The surface this nanobody covers runs from a helical face of the target across to a pair of strands and the loop between them. It offers exposed aromatic rings, several arginines, and glycines that leave the backbone open to approach. The target is a PadR family transcriptional regulator from Rummeliibacillus, possibly just one domain of it.

Target sequence: MSKHLNRKQSRHLPAFILLFLRKQKLYGSQILEIFQTIKPKSMQVDGGGIYRVLRELEEEGFVSSEWITEGEGRPKRIYEINESGLQELDKWYEDILGRKQMLDYFIEKYEEGQKGDGNE

Starting nanobody: EVQLVESGGGLVQPGGSLRLSCAASGFTSSNILYAWFRQAPGKEREFVAESLSPDSISYGASVVGRFTMSRDDSKNTVYLQMNSLRAEDTAVYYCAAMDLDEDRGGFAYWGQGTLVTVSS

We number each chain sequentially, without an antibody numbering scheme. Every structure and effect here comes from computation, and none from experiment.

At the start, the binder's CDR2 faces target Tyr51, Arg52 and Arg55. Its CDR3 reaches from target Gly48 to Trp67 and Arg74, while its framework rests on Trp67 and Pro75. Each trial edits the best design so far, which we call the reference.

## Trial 1: CDR2 and CDR3

We look first at E50R/M98F/R104H, and the prediction is sharply reduced binding. In the reference, binder Glu50 forms salt bridges with target Arg55 and Arg77, binder Met98 lies against target Tyr51, and binder Arg104 has no lasting contact. The variant cannot be placed reliably. Putting arginine among arginines is a plausible cause, though the edits are not separated.

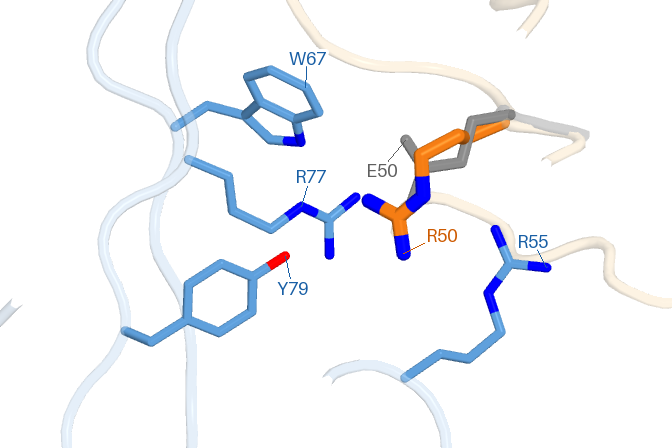
E50R laid onto the earlier pose beside target Arg55, Trp67, Arg77 and Tyr79, with the old side chain gray, the new one orange and the target's residues blue. The close-ups each come from a single predicted structure, whose polar contacts are dashed; some don't hold up in repeat predictions, and the text doesn't count them.

## Trial 2: Positions 56 and 108

Swapping in S56N/A108P should leave an equally good binder. In CDR2, Asn56 retains the serine's hydrogen bonding to target Arg55 and also leans against it. In CDR3, Pro108 only grazes target Arg74, where alanine sat snugly. We keep the reference.

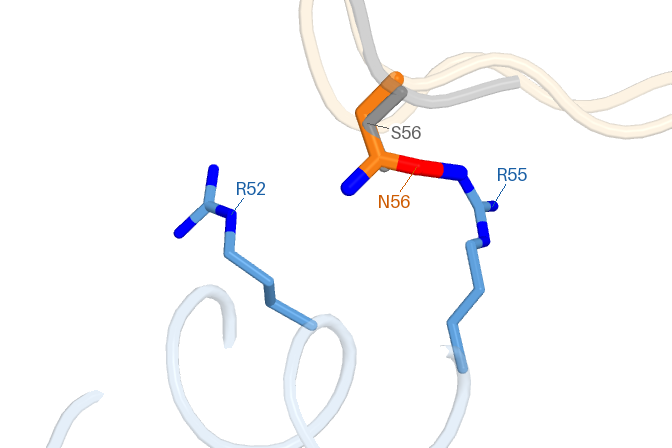
S56N beside target Arg52 and Arg55.

## Trial 3: Position 106

Computationally, the binder carrying G106A binds comparably to the reference. This CDR3 glycine brushes target Arg74 and Pro75, and alanine makes no consistent contact. Elsewhere, binder Asn31 gains a hydrogen bond to target Arg52, while binder Arg45 leaves Pro75. The edit is not kept.

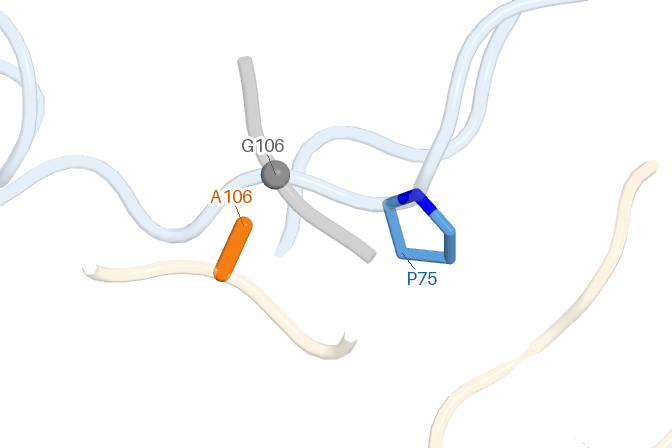
G106A beside target Pro75.

## Trial 4: Position 52

For L52V, the predicted call is no real change. Valine, like the CDR2 leucine it replaces, rests on target Tyr51 and Arg52. A shorter hydrophobic side chain apparently suffices, but Leu52 stays.

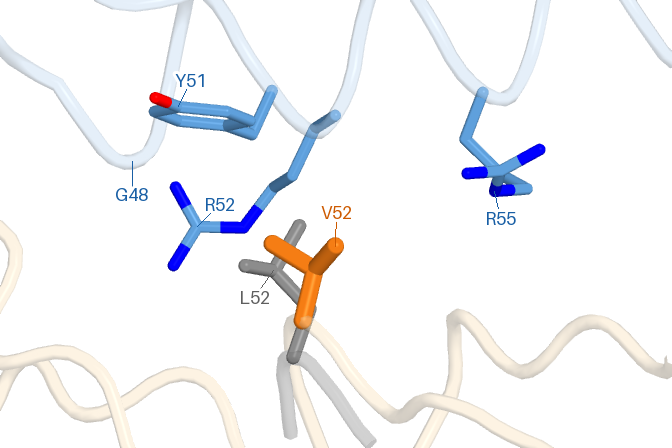
L52V beside target Gly48, Tyr51, Arg52 and Arg55.

## Trial 5: Position 52 again

Putting in L52I is expected to give just as good a binder. Isoleucine trades leucine's contacts with target Tyr51 and Arg52 for one with Arg55. The patch seems to accept several aliphatic shapes, and the reference stands.

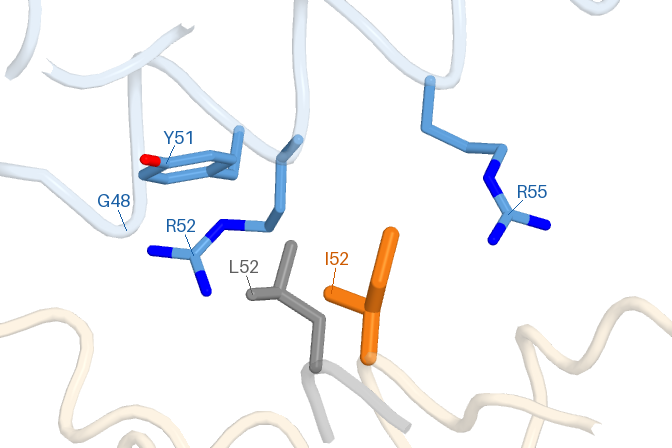
L52I beside target Gly48, Tyr51, Arg52 and Arg55.

## Trial 6: Position 108

In the model, A108P alone binds about as well as the reference. Proline again loosens the contact with target Arg74, while binder Leu100 gains a backbone hydrogen bond with target Gly48. These changes may offset each other, and we keep alanine.

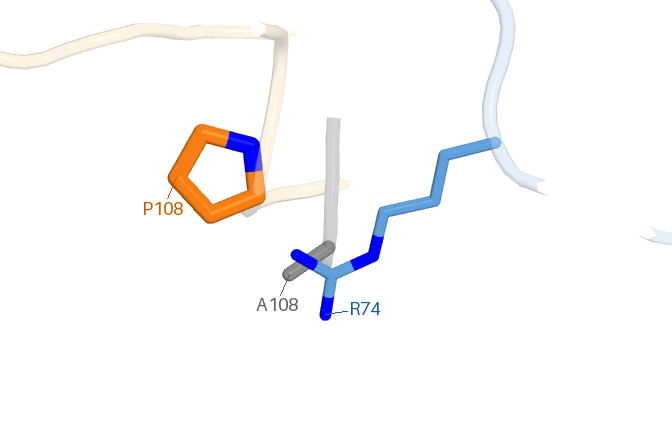
A108P beside target Arg74.

## Trial 7: Position 107

Next comes F107W, predicted to reduce binding. Binder Phe107, in CDR3, sits against target Trp67, and with tryptophan no dependable pose emerges. The larger ring may not fit, though we have no contacts to confirm that. Phe107 stays.

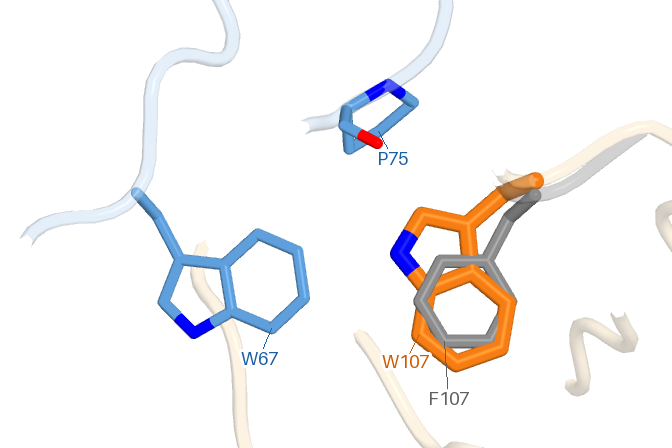
F107W laid onto the earlier pose beside target Trp67 and Pro75.

## Trial 8: Positions 56 and 58

Swapping in S56N/S58N should leave binding much as it is. Both CDR2 serines hydrogen-bond to target Arg55. Both asparagines lie against it, but only Asn56 still hydrogen-bonds. The serine bonds look replaceable, and the reference is unchanged.

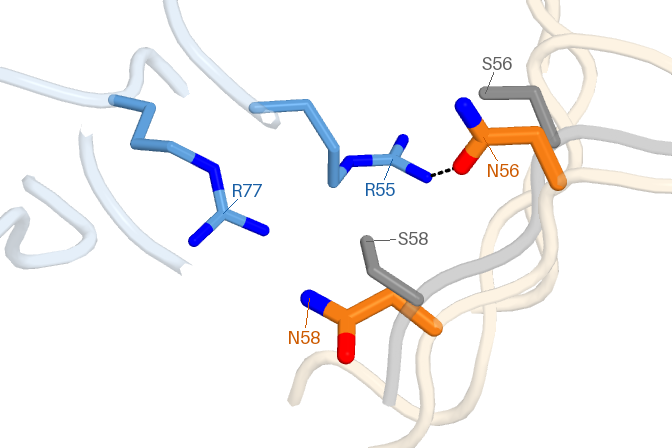
S56N/S58N beside target Arg55 and Arg77.

## Trial 9: Positions 103 and 105

Computationally, D103E/G105L binds on a par with the reference. In CDR3, Glu103 skims target Leu32, as aspartate did, and also Gly47. Leu105 settles on target Gly28, Gly47 and Tyr51, whereas glycine only brushed Arg74 and Lys76. Binder Arg45 loses target Pro75, perhaps cancelling the gain. Neither edit is kept.

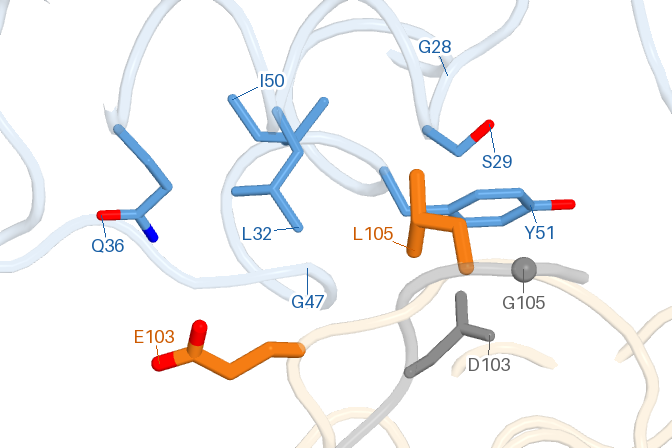
D103E/G105L, with the old binder laid onto the new pose, near target Gly28, Leu32, Gly47 and Tyr51.

## Trial 10: Positions 56 and 57

For S56A/I57L, the prediction is no appreciable effect. Binder Ala56 gives up the serine's hydrogen bonding to target Arg55. The backbone of Leu57 now bonds to that arginine, which isoleucine hardly reached, and may compensate. We stay with the reference.

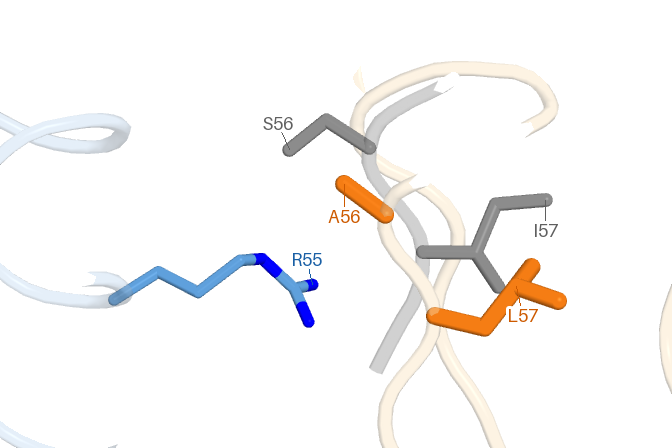
S56A/I57L beside target Arg55.

## Trial 11: Positions 56 and 57 again

With S56T/I57L, we should have an equally good binder. Binder Thr56 rests on target Arg55 without hydrogen bonding, and Leu57 makes no lasting contact. With no replacement bond this time, the serine's bonding appears dispensable. The reference stands.

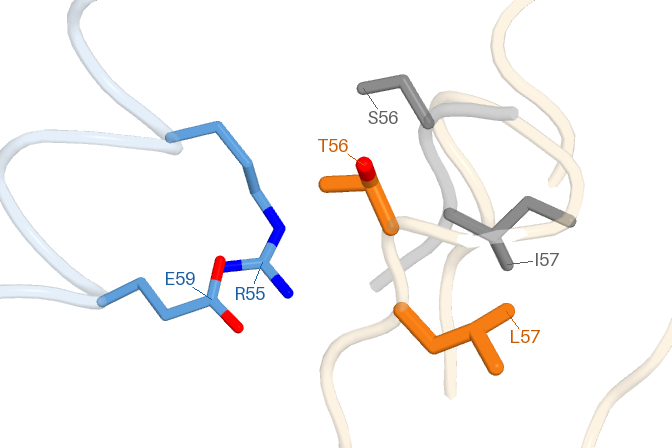
S56T/I57L beside target Arg55 and Glu59.

## Trial 12: Positions 100 and 101

In the model, L100M/D101N binds more favorably than the reference. In CDR3, Met100 covers target Gly48 and Tyr51, as leucine did. Asn101 hydrogen-bonds to the backbone of target Gly47, where aspartate had no stable partner, and binder Asp103 settles against target Ser29. A neutral amide may suit a spot so near target Asp46, but we cannot credit either edit alone. This becomes the reference.

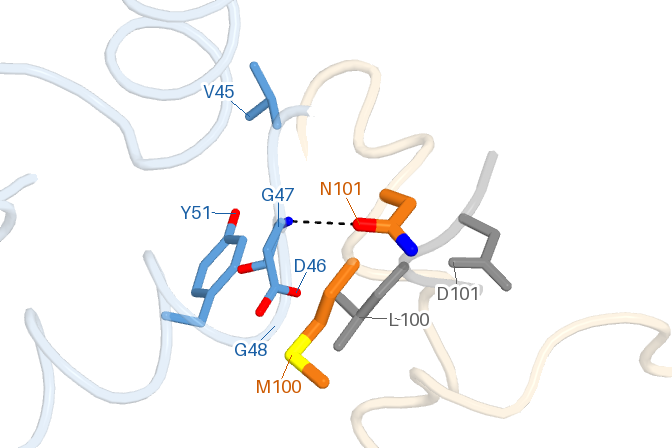
L100M/D101N beside target Asp46, Gly47, Gly48 and Tyr51.

## Trial 13: Position 52 revisited

Now L52E, where the predicted call is greatly reduced binding. Binder Leu52 lies across target Tyr51, Arg52 and Arg55, and the glutamate variant finds no convincing pose. Since valine and isoleucine are tolerated, this position probably needs nonpolar contact with the ring and the arginine stems, despite the positive charge nearby. Leucine stays.

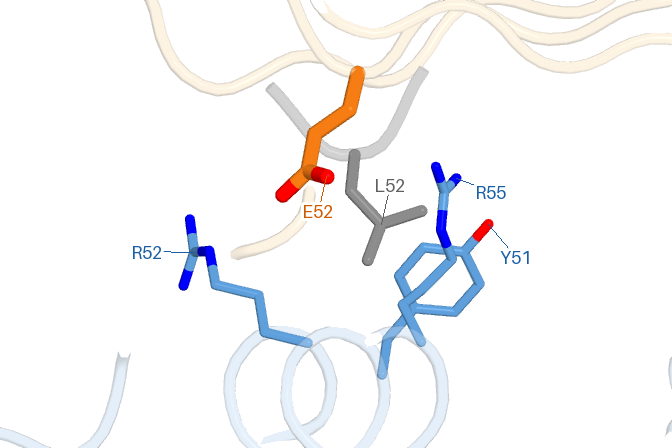
L52E beside target Tyr51, Arg52 and Arg55.

## Trial 14: Position 101

Swapping in N101Y is expected to leave a much weaker binder. Binder Tyr101 presses on target Asp46 and loses the asparagine's hydrogen bond to the Gly47 backbone. A bulky ring may be a poor fit where both smaller polar residues are accommodated. We keep Asn101.

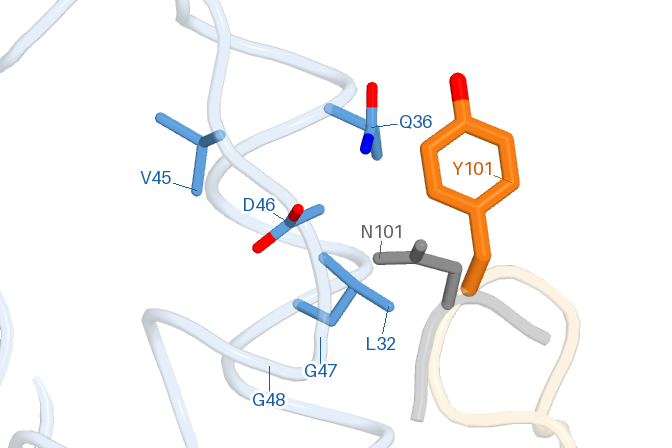
N101Y beside target Val45, Asp46, Gly47 and Gly48.

## Trial 15: Position 56

Computationally, S56L compares favorably with the reference. By now binder Ser56 only grazes target Arg55, whereas leucine lies against Tyr51 and Arg52. Binder Leu33 and Glu50 also engage Tyr51, the latter with a hydrogen bond. Meanwhile binder Met98, Asn101 and Asp103 lose their contacts with target Tyr51, Gly47 and Ser29, respectively.

Leucine probably supplies a nonpolar reach that alanine, threonine and asparagine lacked, although those were tried with other edits on an earlier reference. We carry S56L forward.

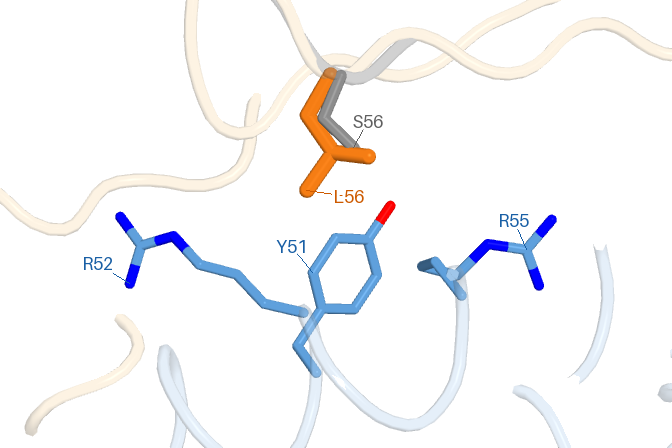
S56L beside target Tyr51, Arg52 and Arg55.

## Trial 16: Positions 105 and 107

For G105R/F107D, the prediction is a steep loss of binding. Binder Arg105, like glycine, makes only glancing contacts. Asp107 meets target Arg74 and forms a salt bridge with Lys76, but gives up phenylalanine's contact with Trp67 and its packing and backbone bond with Pro75. The pose shifts, pulling binder Phe37 off Pro75 and Leu56 off Tyr51. Losing a hydrophobic anchor may be responsible, though Arg105 could contribute. Both edits are dropped.

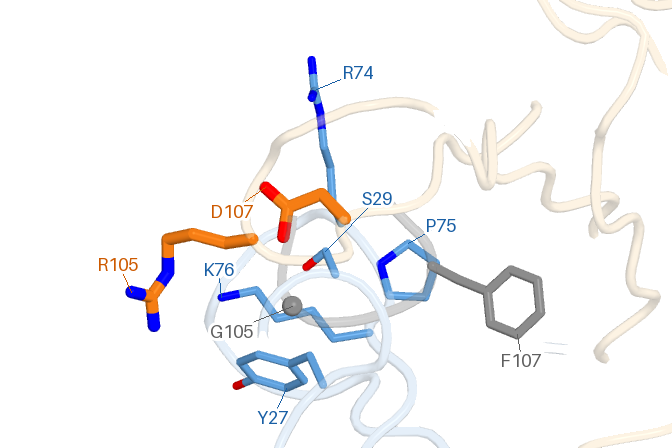
G105R/F107D, with the old binder laid onto the new pose, near target Ser29, Arg74, Pro75 and Lys76.

## Trial 17: CDR1 and CDR3

Swapping in N31D/L33M/F107I should give a stronger binder. In CDR1, Asp31 turns asparagine's passing contact with target Arg52 into a salt bridge, although it sits near the like-charged Asp46. Met33 leaves target Tyr51, where leucine rested, and just reaches Trp67. Binder Ile107 keeps the Trp67 contact and the backbone bond to Pro75, so an aromatic ring seems unnecessary.

Elsewhere, binder Arg45, Met98 and Asn101 regain their contacts with target Thr69, Tyr51 and Gly47, respectively, while binder Glu50 leaves Tyr51 and Trp67. The edits share the credit and together make the new reference.

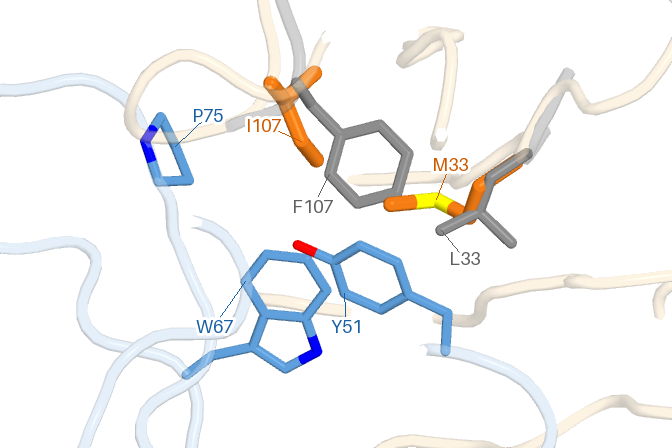
F107I and L33M beside target Tyr51, Trp67 and Pro75.

## Trial 18: Positions 103, 105 and 106

In the model, D103P/G105L/G106F binds far less favorably than the reference. Binder Asp103 hydrogen-bonds to target Tyr51 and the Ser29 backbone, and proline loses this. Leu105 trades glycine's backbone bond to target Lys76 for contact with Gly47 and Tyr51. Phe106 lands on target Gly28 and Tyr51, far from the loop its glycine brushed.

The pose shifts, and binder Asn101 and Ile107 lose their bonds to the target backbone. Leu105 was tolerated earlier, so the combination probably distorts CDR3. The reference stands.

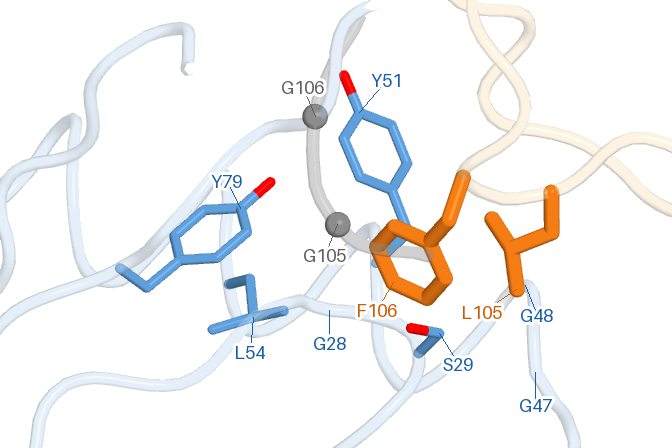
G105L and G106F, with the old binder laid onto the new pose, near target Gly28, Gly47 and Tyr51.

## Trial 19: Position 50

For E50I, the predicted call is reduced binding. Binder Ile50 touches target Trp67, and Met33 picks up Tyr51, but the glutamate's salt bridges to Arg55 and Arg77 are gone. The new packing apparently cannot replace that charge pairing, which also fits the result with E50R. Glu50 stays.

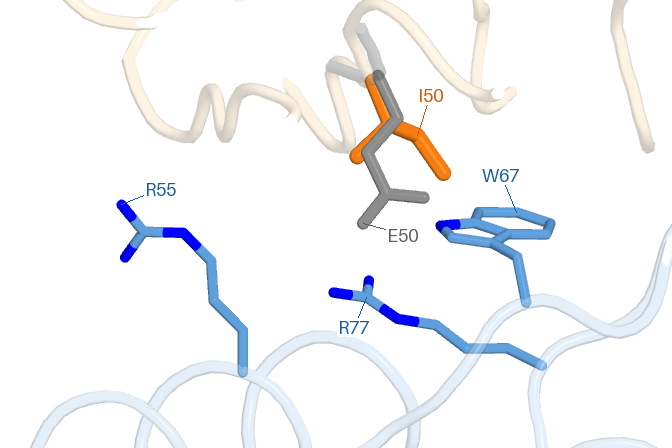
E50I beside target Arg55, Trp67 and Arg77.

## What the target wants

The best design overall comes from trial 17 and carries N31D/L33M/S56L/L100M/D101N/F107I. It is predicted to bind far better than the start, with moderate confidence in the modelled interface.

Final nanobody: EVQLVESGGGLVQPGGSLRLSCAASGFTSSDIMYAWFRQAPGKEREFVAESLSPDLISYGASVVGRFTMSRDDSKNTVYLQMNSLRAEDTAVYYCAAMDMNEDRGGIAYWGQGTLVTVSS

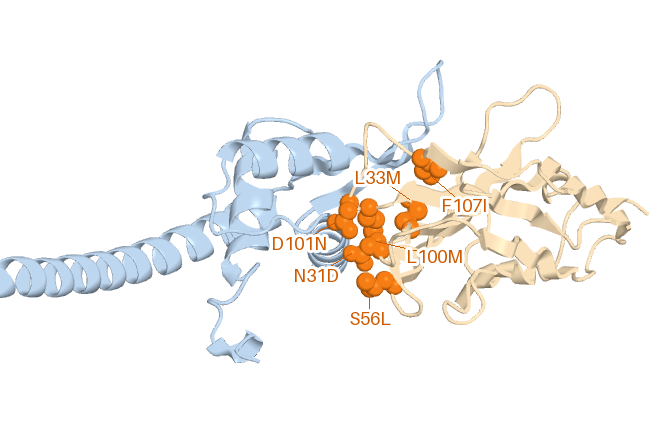
The whole final complex, with the target pale blue, the binder pale orange and the side chains that differ from the start as orange spheres.

The predictions favor an acid at binder position 50, facing target Arg55 and Arg77, and aliphatic side chains at 52 and 56, across Tyr51 and the neighboring arginines. They favor a moderately sized hydrophobic residue at 107, against target Trp67. Binder Phe37, Arg45, Phe47 and Trp110 complete the cover over Trp67 and Pro75, although no trial edits them.

With less direct evidence, they support binder Asp31 opposite target Arg52, methionines at 98 and 100 on Tyr51, and small polar residues at 101 and 103 that can reach the target backbone.

They argue against removing or reversing the charge at binder position 50, putting an acid at 52, or placing a large ring at 101 or 107. From combined edits, they also caution against an acid at 107 and against stiffening and crowding the CDR3 stretch from 103 to 106.